The problem this site poses is one of mixed chemistry. Greasy side chains (L50, L51, L64, L65 and the aromatic W74) sit among charges of both signs: R54, R61, R63 and R67 on one side of the ledger, D56, D58, D100 and E76 on the other. Beside them runs a loop, A98 to S101, that offers little more than backbone and small side chains. A binder has to cover the grease without stranding a charge next to its own kind. The target is a tyrosine recombinase domain-containing protein from bacteria, a member of a family that cuts and rejoins DNA. Structures and outcomes alike come from a prediction model, and nothing here has been measured.

The target chain: MPIQPLPHQRPPRYLTQDEVERFFARITDLRDHVLFALMYHHGLRVGEVLLLGRGDVDLARGRLLVRRLKGGAWSEQVLFAATAAGLRKYLARFPGTAGDSLFPGRQGPLRRRQIQLRFVRYRELAGLPDHYTTHSLRHSIATHLLDAGASLEFVQDHLGHQNIRSTAIYARVTSRLREAQMRSLERSPLIVQPALGRPRTPGNGPEADRY

The binder is a nanobody, numbered straight along its chain, and it begins as: QVQLVESGGGLVQPGGSLRLSCAASGSTYRLLEAGWYRQAPGKQRELVAHIYFNDATDYADSVKGRFTISRDNAKNTVYLQMNSLKPEDTAVYYCNEPKGPGYGGLPPGGSPDDSWGQGTQVTVSS

Co-folded model of the target and the binder:
């Protein structure tokens, strides 16, 4: 009997490490850099990053509270050190209260479309293929974590799969063990650690008029 | 599945103190954000205090300076320390875990769809 493979879901398109580095190198805006770093490091969808409040960021413990759109489950995540450093600079630059949105807009709430358009702009400046979207960052960290040696279970938890808060598996993974795994994984060169770029000289590039 | 259990209510004289506790049932559940609400007879349920994931706090104006919300993550418990109690503090006090985000500078919570405890009675007898 001929063996026919079942239709496999195509792997989502994801950025290589070099492509992620090129993408972040084009972001000089502090807010955008932190926002996209959250999307990459913590696998947040654009709608999920826009749900974040300032009270969801705990820099003293290095933790982030994420509310997932799909499934509605909340998750506590260990912040990547580079993303925590960016958040520290951002929160110091833009004061607010715990009940405020983390990423307010200039003239009202920041919207999904605005972030998607900013992603496209940075993608174009970086010379990246036009099939990458904001979801590509989430697919990238999932793939990069697996390549760095993360278990499938860890990646599924990191991406906010349902029932994580109440499952026996995660009940037995202590906060100490999770932090140790994150610190080990973040030292891998297969996880891009985006650094904030140097401020651009006014008038020297496409982003000069943003300030 | 997850139940919130309040304790620490009771009868107290004006000027007295009580400490309410809220714990989540189950050894594996983490109470990440919480608030205290109260409802007096014939009145609507109102926010008393809220503690955010990062330990920032918000209070109703009527209780500022008298009440303190706090959290002990090791015990997975949220507390409401109530000092200088007044007869108008008499109510059933409910623990709340919000299911959605807040907005507009206001704490999340207060929805019927949230997780709520059964309540604990606080009576301040004048």
């Amino acid at each position: 009997m001929p063996i026919q493979p079942l239709p496999h879901q195509r792997p989502p398109r994801y950025l290589t490490q070099d492509e992620v580095e090129r993408f972040f190198a084009r972001i000089t805006d502090l807010r955008d850099h932190v926002l996209f770093a959250l999307m990459y490091h913590h696998g947040l969808r654009v709608g999920e990053v826009l749900l974040l409040g300032r009270g969801d960021v705990d820099l003293a413990r290095g933790r982030l509270l994420v509310r997932r759109l799909k499934g509605g489950a909340w998750s506590e995540q260990v912040l990547f050190a580079a993303t925590a450093a960016g958040l520290r600079k951002y929160l110091a630059r833009f004061p607010g209260t715990a009940g405020d949105s983390l990423f307010p807009g200039r003239q009202g709430p920041l919207r999904r479309r605005q972030i998607q358009l900013r992603f496209v702009r940075y993608r174009e400046l970086a010379g990246l293929p036009d099939h990458y979207t904001t979801h590509s960052l989430r697919h990238s960290i999932a793939t990069h974590l697996l390549d760095a040696g993360a278990s499938l279970e860890f990646v599924q938890d990191h991406l906010g799969h349902q029932n994580i808060r109440s499952t026996a598996i995660y009940a037995r993974v202590t906060s100490r063990l999770r932090e140790a795994q994150m610190r080990s994984l973040e030292r891998s060169p297969l996880i891009v650690q985006p650094a904030l770029g140097r401020p651009r000289t006014p008038g020297n590039g496409p982003e000069a008029d943003r300030y | 599945q997850v139940q919130l259990v309040e304790s620490g209510g009771g009868l107290v004289q004006p000027g007295g103190s009580l400490r309410l506790s809220c714990a989540a049932s189950g050894s594996t559940y983490r109470l990440l954000e919480a608030g205290w609400y109260r409802q007096a007879p014939g009145k609507q349920r109102e926010l008393v205090a809220h503690i955010y994931f990062n330990d920032a706090t918000d209070y109703a104006d009527s209780v500022k300076g008298r009440f303190t919300i706090s959290r002990d993550n090791a015990k997975n418990t949220v507390y409401l320390q109530m000092n200088s109690l007044k007869p108008e503090d008499t109510a059933v006090y409910y623990c709340n875990e919000p299911k959605g985000p807040g907005y507009g500078g206001l704490p999340p919570g207060g929805s019927p769809d949230d997780s709520w405890g059964q309540g604990t009675q606080v009576t301040v007898s004048s």

In the starting model, CDR2 lies at the center. Binder F53 covers target L64, L65 and the carbon portions of nearby charged residues, Y52 rests on G55, A98 and G99, and N54 bonds to backbone around G55. CDR1 adds a salt bridge from binder R30 to target E76, and CDR3 reaches L51 through P101.

The first variant carries Y29->Q. Y29, in CDR1, hydrogen-bonds to target R165 and stacks against it. With Y29->Q, the binder appears, in the prediction, to bind the target just as tightly, so the starting design remains the running best. Q29 gives up R165 and hydrogen-bonds to the backbone of W74 instead. One polar contact has probably stood in for another.

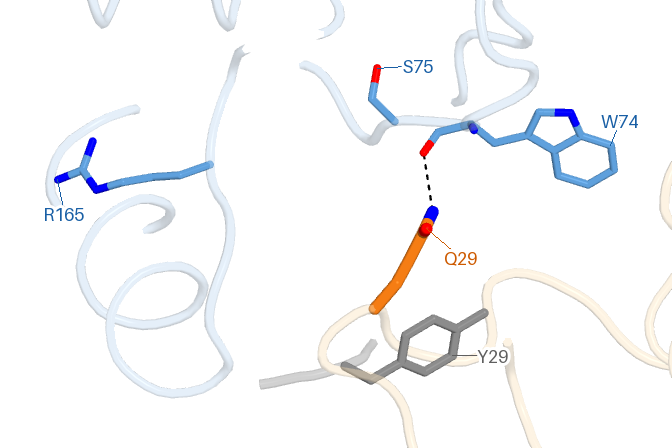
Close-up of Y29->Q, with the old side chain in gray, the new one in orange and target residues W74, S75 and R165 in blue. Only one of the repeated predictions is pictured each time, with dashes for its possible hydrogen bonds; a bond that most other predictions lack is treated as absent in the text.

Next come D55->E/G105->D. D55, in CDR2, has no steady contact with the target, while G105, in CDR3, pairs backbone to backbone with target G99. D55->E/G105->D — predicted call: worse, and the running best stands. The binder now docks differently, with E55 against R198 and D105 in a salt bridge with R121. The added acid may favor these arginines over the original site, though the pair can't be separated.

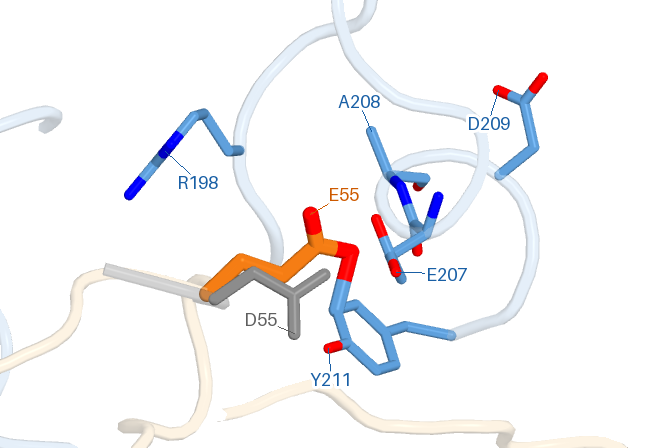
Close-up of D55->E, the old binder laid onto the new pose, with target residues R198, E207, A208, D209 and Y211.

T28->I/E33->A changes two CDR1 positions. T28 touches target A171. E33 forms a salt bridge with R67 and leans on W74, but it also sits close to D56, another acid. The predicted consequence of T28->I/E33->A for complex formation is a gain, and this variant becomes the running best. Neither new side chain makes a steady contact. Relief of the repulsion between E33 and D56 is a plausible reason, but the two changes were made together.

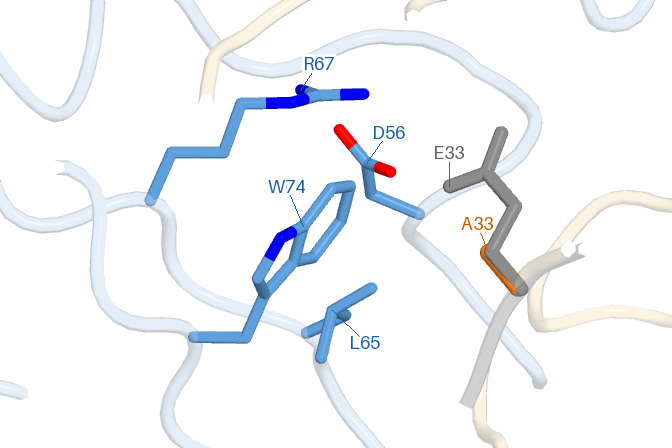
Close-up of E33->A, with target residues D56, L65, R67 and W74.

On that background, Y52->D/F53->S alters the heart of CDR2. Y52 lies over G55, A98 and G99; F53 covers D56, D58, R63, L64, L65 and E76. In summary, Y52->D/F53->S is predicted to be a large setback, and it is dropped. The model no longer settles on a docked arrangement. Two aromatic surfaces have given way to small polar or charged groups, which likely can't cover the same grease.

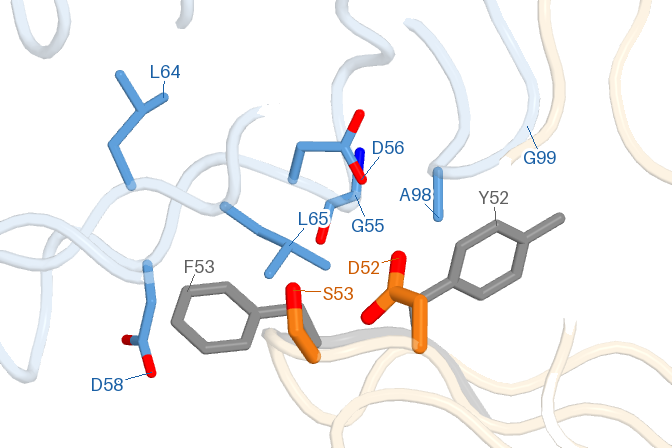
Close-up of Y52->D/F53->S, the variant laid onto the earlier design's pose, with target residues G55, D56, D58, L64, L65, A98 and G99.

Y52->D returns in the next variant, this time with P101->A. P101, in CDR3, rests on L51 and R67 of the target. According to the prediction, the Y52->D/P101->A variant binds far worse than the running best, which is kept. Again no docking can be trusted, so there are no new contacts to read. Loss of the Y52 ring is a likely contributor, but the share owed to P101 is unknown.

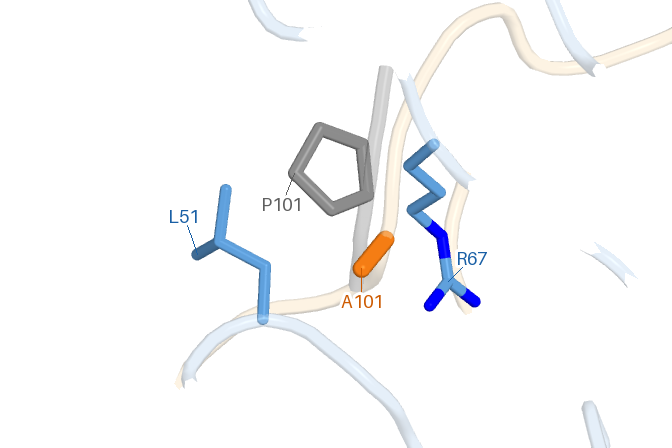
Close-up of P101->A, the variant laid onto the earlier design's pose, with target residues L51 and R67.

L32->G/F53->K pairs a CDR1 change with one in CDR2. L32 packs on target L65, next to the broad patch under F53. With L32->G/F53->K in place, predicted binding is far weaker than for the running best, and the variant is set aside. Its placement on the target is unreliable. Both changes remove nonpolar side chains that meet L65, which may be enough to explain the drop.

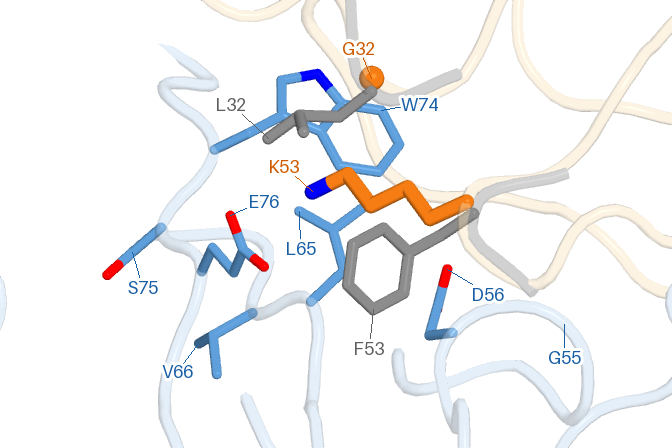
Close-up of L32->G/F53->K, the variant laid onto the earlier design's pose, with target residues G55, D56, L65, V66, W74, S75 and E76.

L32->Y tests the same CDR1 position alone, where leucine touches only L65. With L32->Y, the binder appears, by computation, to bind the target more tightly, and the change is carried forward. Y32 keeps L65 and adds W74, S75 and E76. In CDR3, G102 now pairs backbone to backbone with L51, and Y103 packs on L51 and D100. The larger aromatic ring probably suits a surface that is part greasy, part polar.

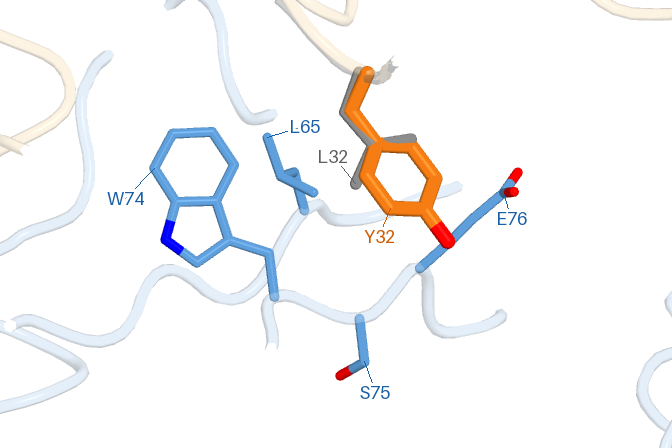
Close-up of L32->Y, the old binder laid onto the new pose, with target residues L65, W74, S75 and E76.

Y103->M goes into this new running best. The Y103 side chain hydrogen-bonds to the backbone of L50 and packs across L51, G53, D100, S101 and P109. Y103->M — predicted call: far worse, so Y103 stays. M103 keeps only L51, the pose shifts, and the backbone pairings of F53 with G55 and G102 with L51 disappear. Methionine is greasy but has neither the ring nor the hydroxyl, and both may matter here.

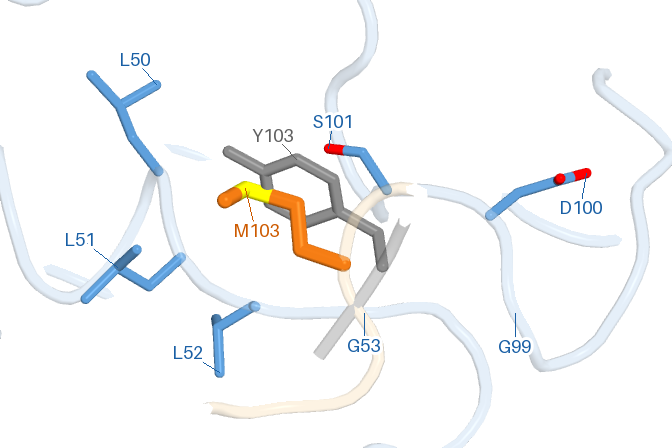
Close-up of Y103->M, with target residues L50, L51, L52, G53, G99, D100 and S101.

In R30->Y, the residue replaced is the CDR1 arginine that forms a salt bridge with target E76. The predicted consequence of R30->Y for complex formation is a loss, and arginine is retained. Y30 finds no steady partner. Y52 gains a hydrogen bond to the backbone of G99, but F53 and G102 lose their backbone pairings and Y103 lets go of L51. The simplest inference is that an uncharged ring can't answer the acid.

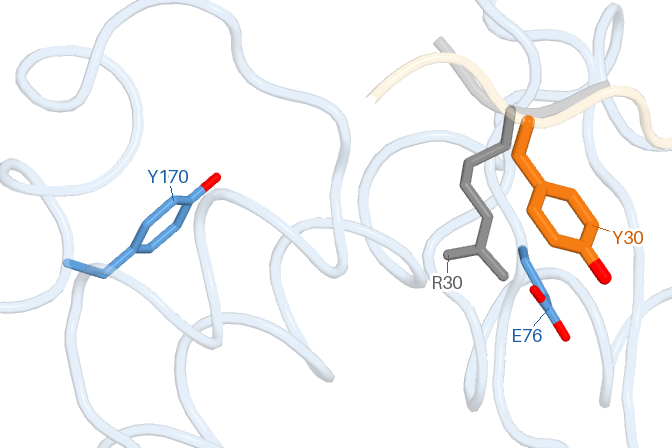
Close-up of R30->Y, with target residues E76 and Y170.

R30->Y/P101->L keeps that CDR1 change and adds one in CDR3, where P101 packs on L51. In summary, R30->Y/P101->L is a predicted setback, and the running best is unchanged. L101 still packs on L51, and the gains and losses elsewhere match those seen with R30->Y alone. The missing salt bridge is again the likeliest cause, with no sign that leucine makes up for it.

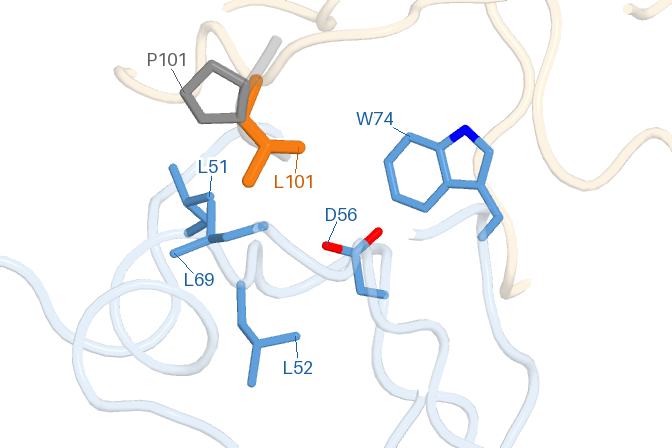
Close-up of P101->L, with target residues L51, L52, D56, L69 and W74.

Y103->N/G104->L alters two neighbors in CDR3: Y103, with its wide contact surface, and G104, which pairs backbone to backbone with G99. According to the prediction, the Y103->N/G104->L variant binds the target far worse than the running best and goes no further. No dependable pose emerges. Asparagine is too small to replace the tyrosine ring, which probably hurts; what leucine does at 104 can't be told apart.

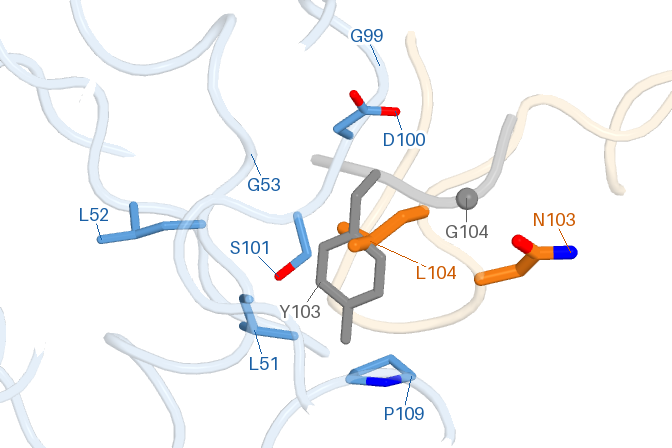
Close-up of Y103->N/G104->L, the variant laid onto the earlier design's pose, with target residues L51, L52, G53, G99, D100, S101 and P109.

R30->N/P101->G removes the arginine opposite E76 and the proline on L51. With R30->N/P101->G in place, predicted binding is much weaker than for the running best, so both original residues stay. N30 touches nothing steadily, and G101 only grazes L51. New backbone bonds from K99 to R67 and from G105 to G99 accompany the loss of those made by F53 and G102. Lost charge pairing and lost nonpolar surface may both contribute.

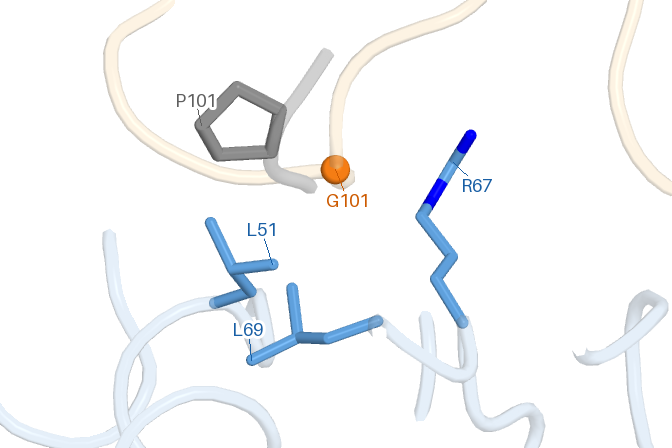
Close-up of P101->G, with target residues L51, R67 and L69.

Y52->H is a single change to the CDR2 tyrosine over G55, A98 and G99. With Y52->H, the binder appears, in the model, to bind the target less tightly, and tyrosine is kept. H52 still packs on G55 and A98 but not G99. K99 and G105 gain backbone bonds, to R67 and D100, while G102 loses its pairing with L51 and Y103 its packing on L51 and D100. Histidine's smaller, more polar ring is probably a poorer cover for this spot.

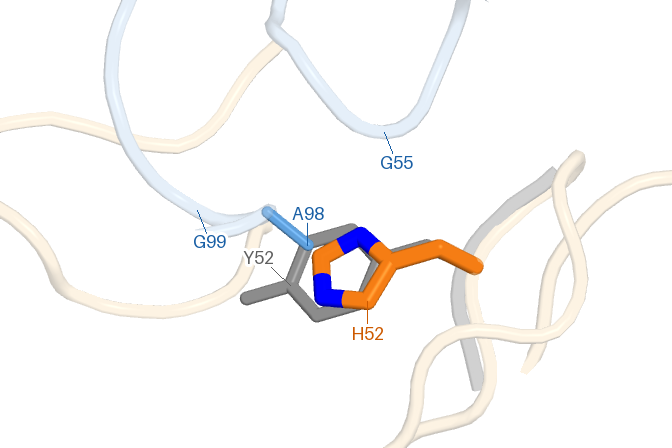
Close-up of Y52->H, with target residues G55, A98 and G99.

R30->W/Y103->T touches both the E76 salt bridge and the broad CDR3 tyrosine contact. R30->W/Y103->T — predicted call: far worse, and neither change is adopted. W30 and T103 both lack steady contacts, the pose moves, and the backbone pairings of G102 and G104 are lost, though Y52 gains a bond to the backbone of G99. Threonine is much smaller than tyrosine, and tryptophan has no charge for E76; either could be to blame.

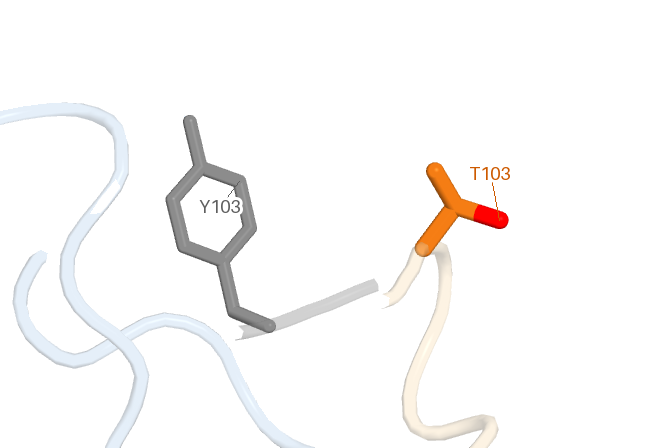
Close-up of Y103->T, the old binder laid onto the new pose, with no target residue near enough to be drawn.

Y52->D/A56->D puts two acids into CDR2. Y52 has its usual place over G55, A98 and G99, and A56 makes only marginal contact with A98. The predicted consequence of Y52->D/A56->D for complex formation is a heavy loss, so CDR2 stays as it was. The docking is too uncertain to interpret. Charge in place of an aromatic ring is a likely part of the trouble, while the effect of A56->D remains hidden.

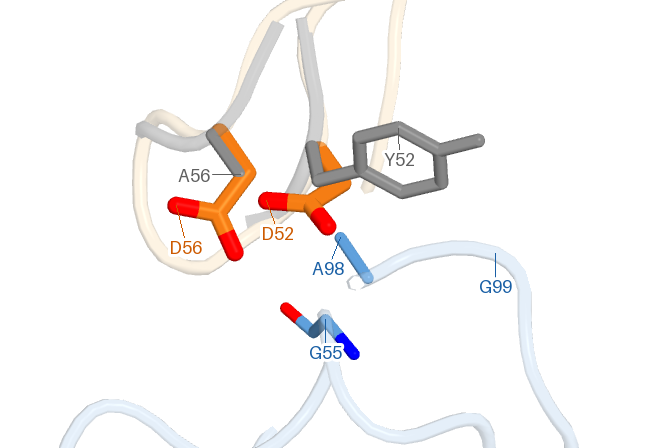
Close-up of Y52->D/A56->D, the variant laid onto the earlier design's pose, with target residues G55, A98 and G99.

Y52->H/N54->Y combines the histidine with a change at N54, which packs on G55 and D58, pairs with the backbone of G55 and reaches the backbone of V57 with its side chain. In summary, Y52->H/N54->Y is a large predicted setback, and it is not kept. Y54 actually touches more residues, including R63, L65 and E76, and bonds to E76. But the pose shifts, and F53 loses its contact with D56 and its pairing with G55. The bulkier Y54 may be crowding F53's patch.

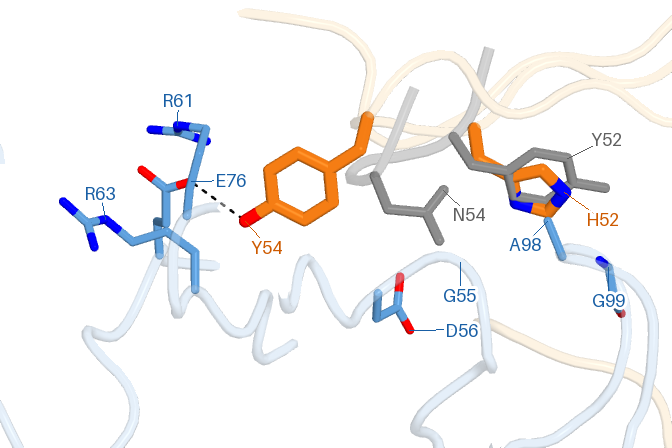
Close-up of Y52->H/N54->Y, with target residues G55, D56, R61, R63, E76, A98 and G99.

F53->G removes the whole side chain that covers L64, L65 and the charged residues around them. According to the prediction, the F53->G variant binds the target far worse than the running best, and phenylalanine stays. No firm pose survives. Since this is the only change, the loss can be laid on F53 itself, most likely because its aromatic surface has gone.

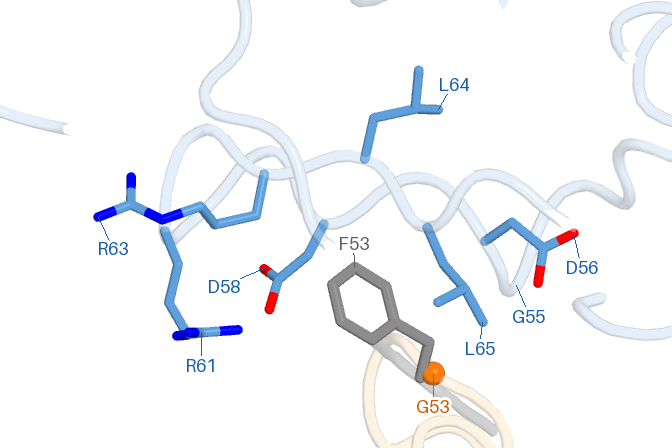
Close-up of F53->G, the variant laid onto the earlier design's pose, with target residues G55, D56, D58, R61, R63, L64 and L65.

D58->E/P112->A changes two binder residues, one in CDR2 and one in CDR3, that have no steady contact with the target. With D58->E/P112->A in place, predicted binding is stronger than for the running best, and the pair is adopted. Neither E58 nor A112 gains a contact, and F53 even loses its backbone pairing with G55. The contacts don't explain this gain, nor which change brings it.

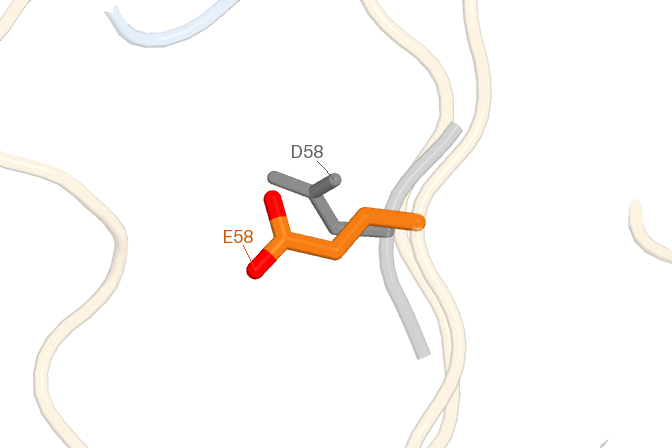
Close-up of D58->E, with no target residue near enough to be drawn.

That last variant is the overall best, predicted to be far better than the starting design. It carries T28->I, L32->Y, E33->A, D58->E and P112->A: QVQLVESGGGLVQPGGSLRLSCAASGSIYRLYAAGWYRQAPGKQRELVAHIYFNDATEYADSVKGRFTISRDNAKNTVYLQMNSLKPEDTAVYYCNEPKGPGYGGLPPGGSADDSWGQGTQVTVSS

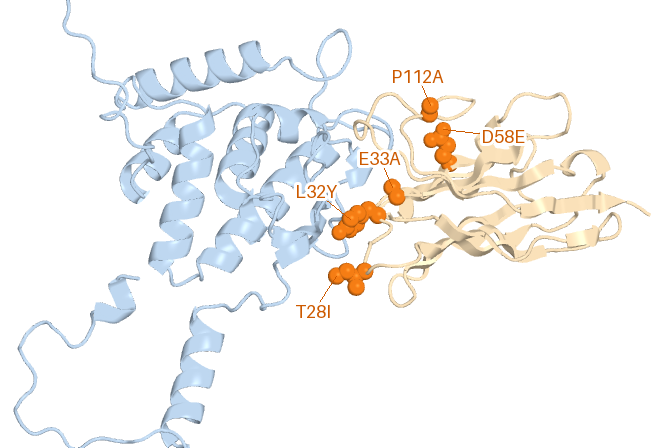
The whole final complex, target in pale blue and binder in pale orange, with the side chains that differ from the start as orange spheres.

What the predictions favor is an aromatic core with one well-placed positive charge. F53 carries the center, over L64 and L65; glycine alone there is predicted to be ruinous, and serine and lysine fare no better in pairs. Y52 should stay a tyrosine over G55, A98 and G99: histidine alone weakens the prediction, and every variant with aspartate there fails badly, though always alongside another change. Y103 wants its full ring and hydroxyl against L51 and the D100 to P109 region, since even methionine falls far short. At position 32, tyrosine is favored over leucine because it reaches W74, S75 and E76 as well as L65.

R30 is best kept opposite E76. Tyrosine alone costs binding in the model, and asparagine and tryptophan also do poorly in company. Near D56, an acid at position 33 is best avoided, a cautious lesson because E33->A came with T28->I. P101, N54 and the glycines at 104 and 105 look worth leaving alone, but they were only changed in pairs, so their own weight is unsettled. Y29 appears replaceable, and the benefit of D58->E/P112->A is worth keeping without pretending to know its cause.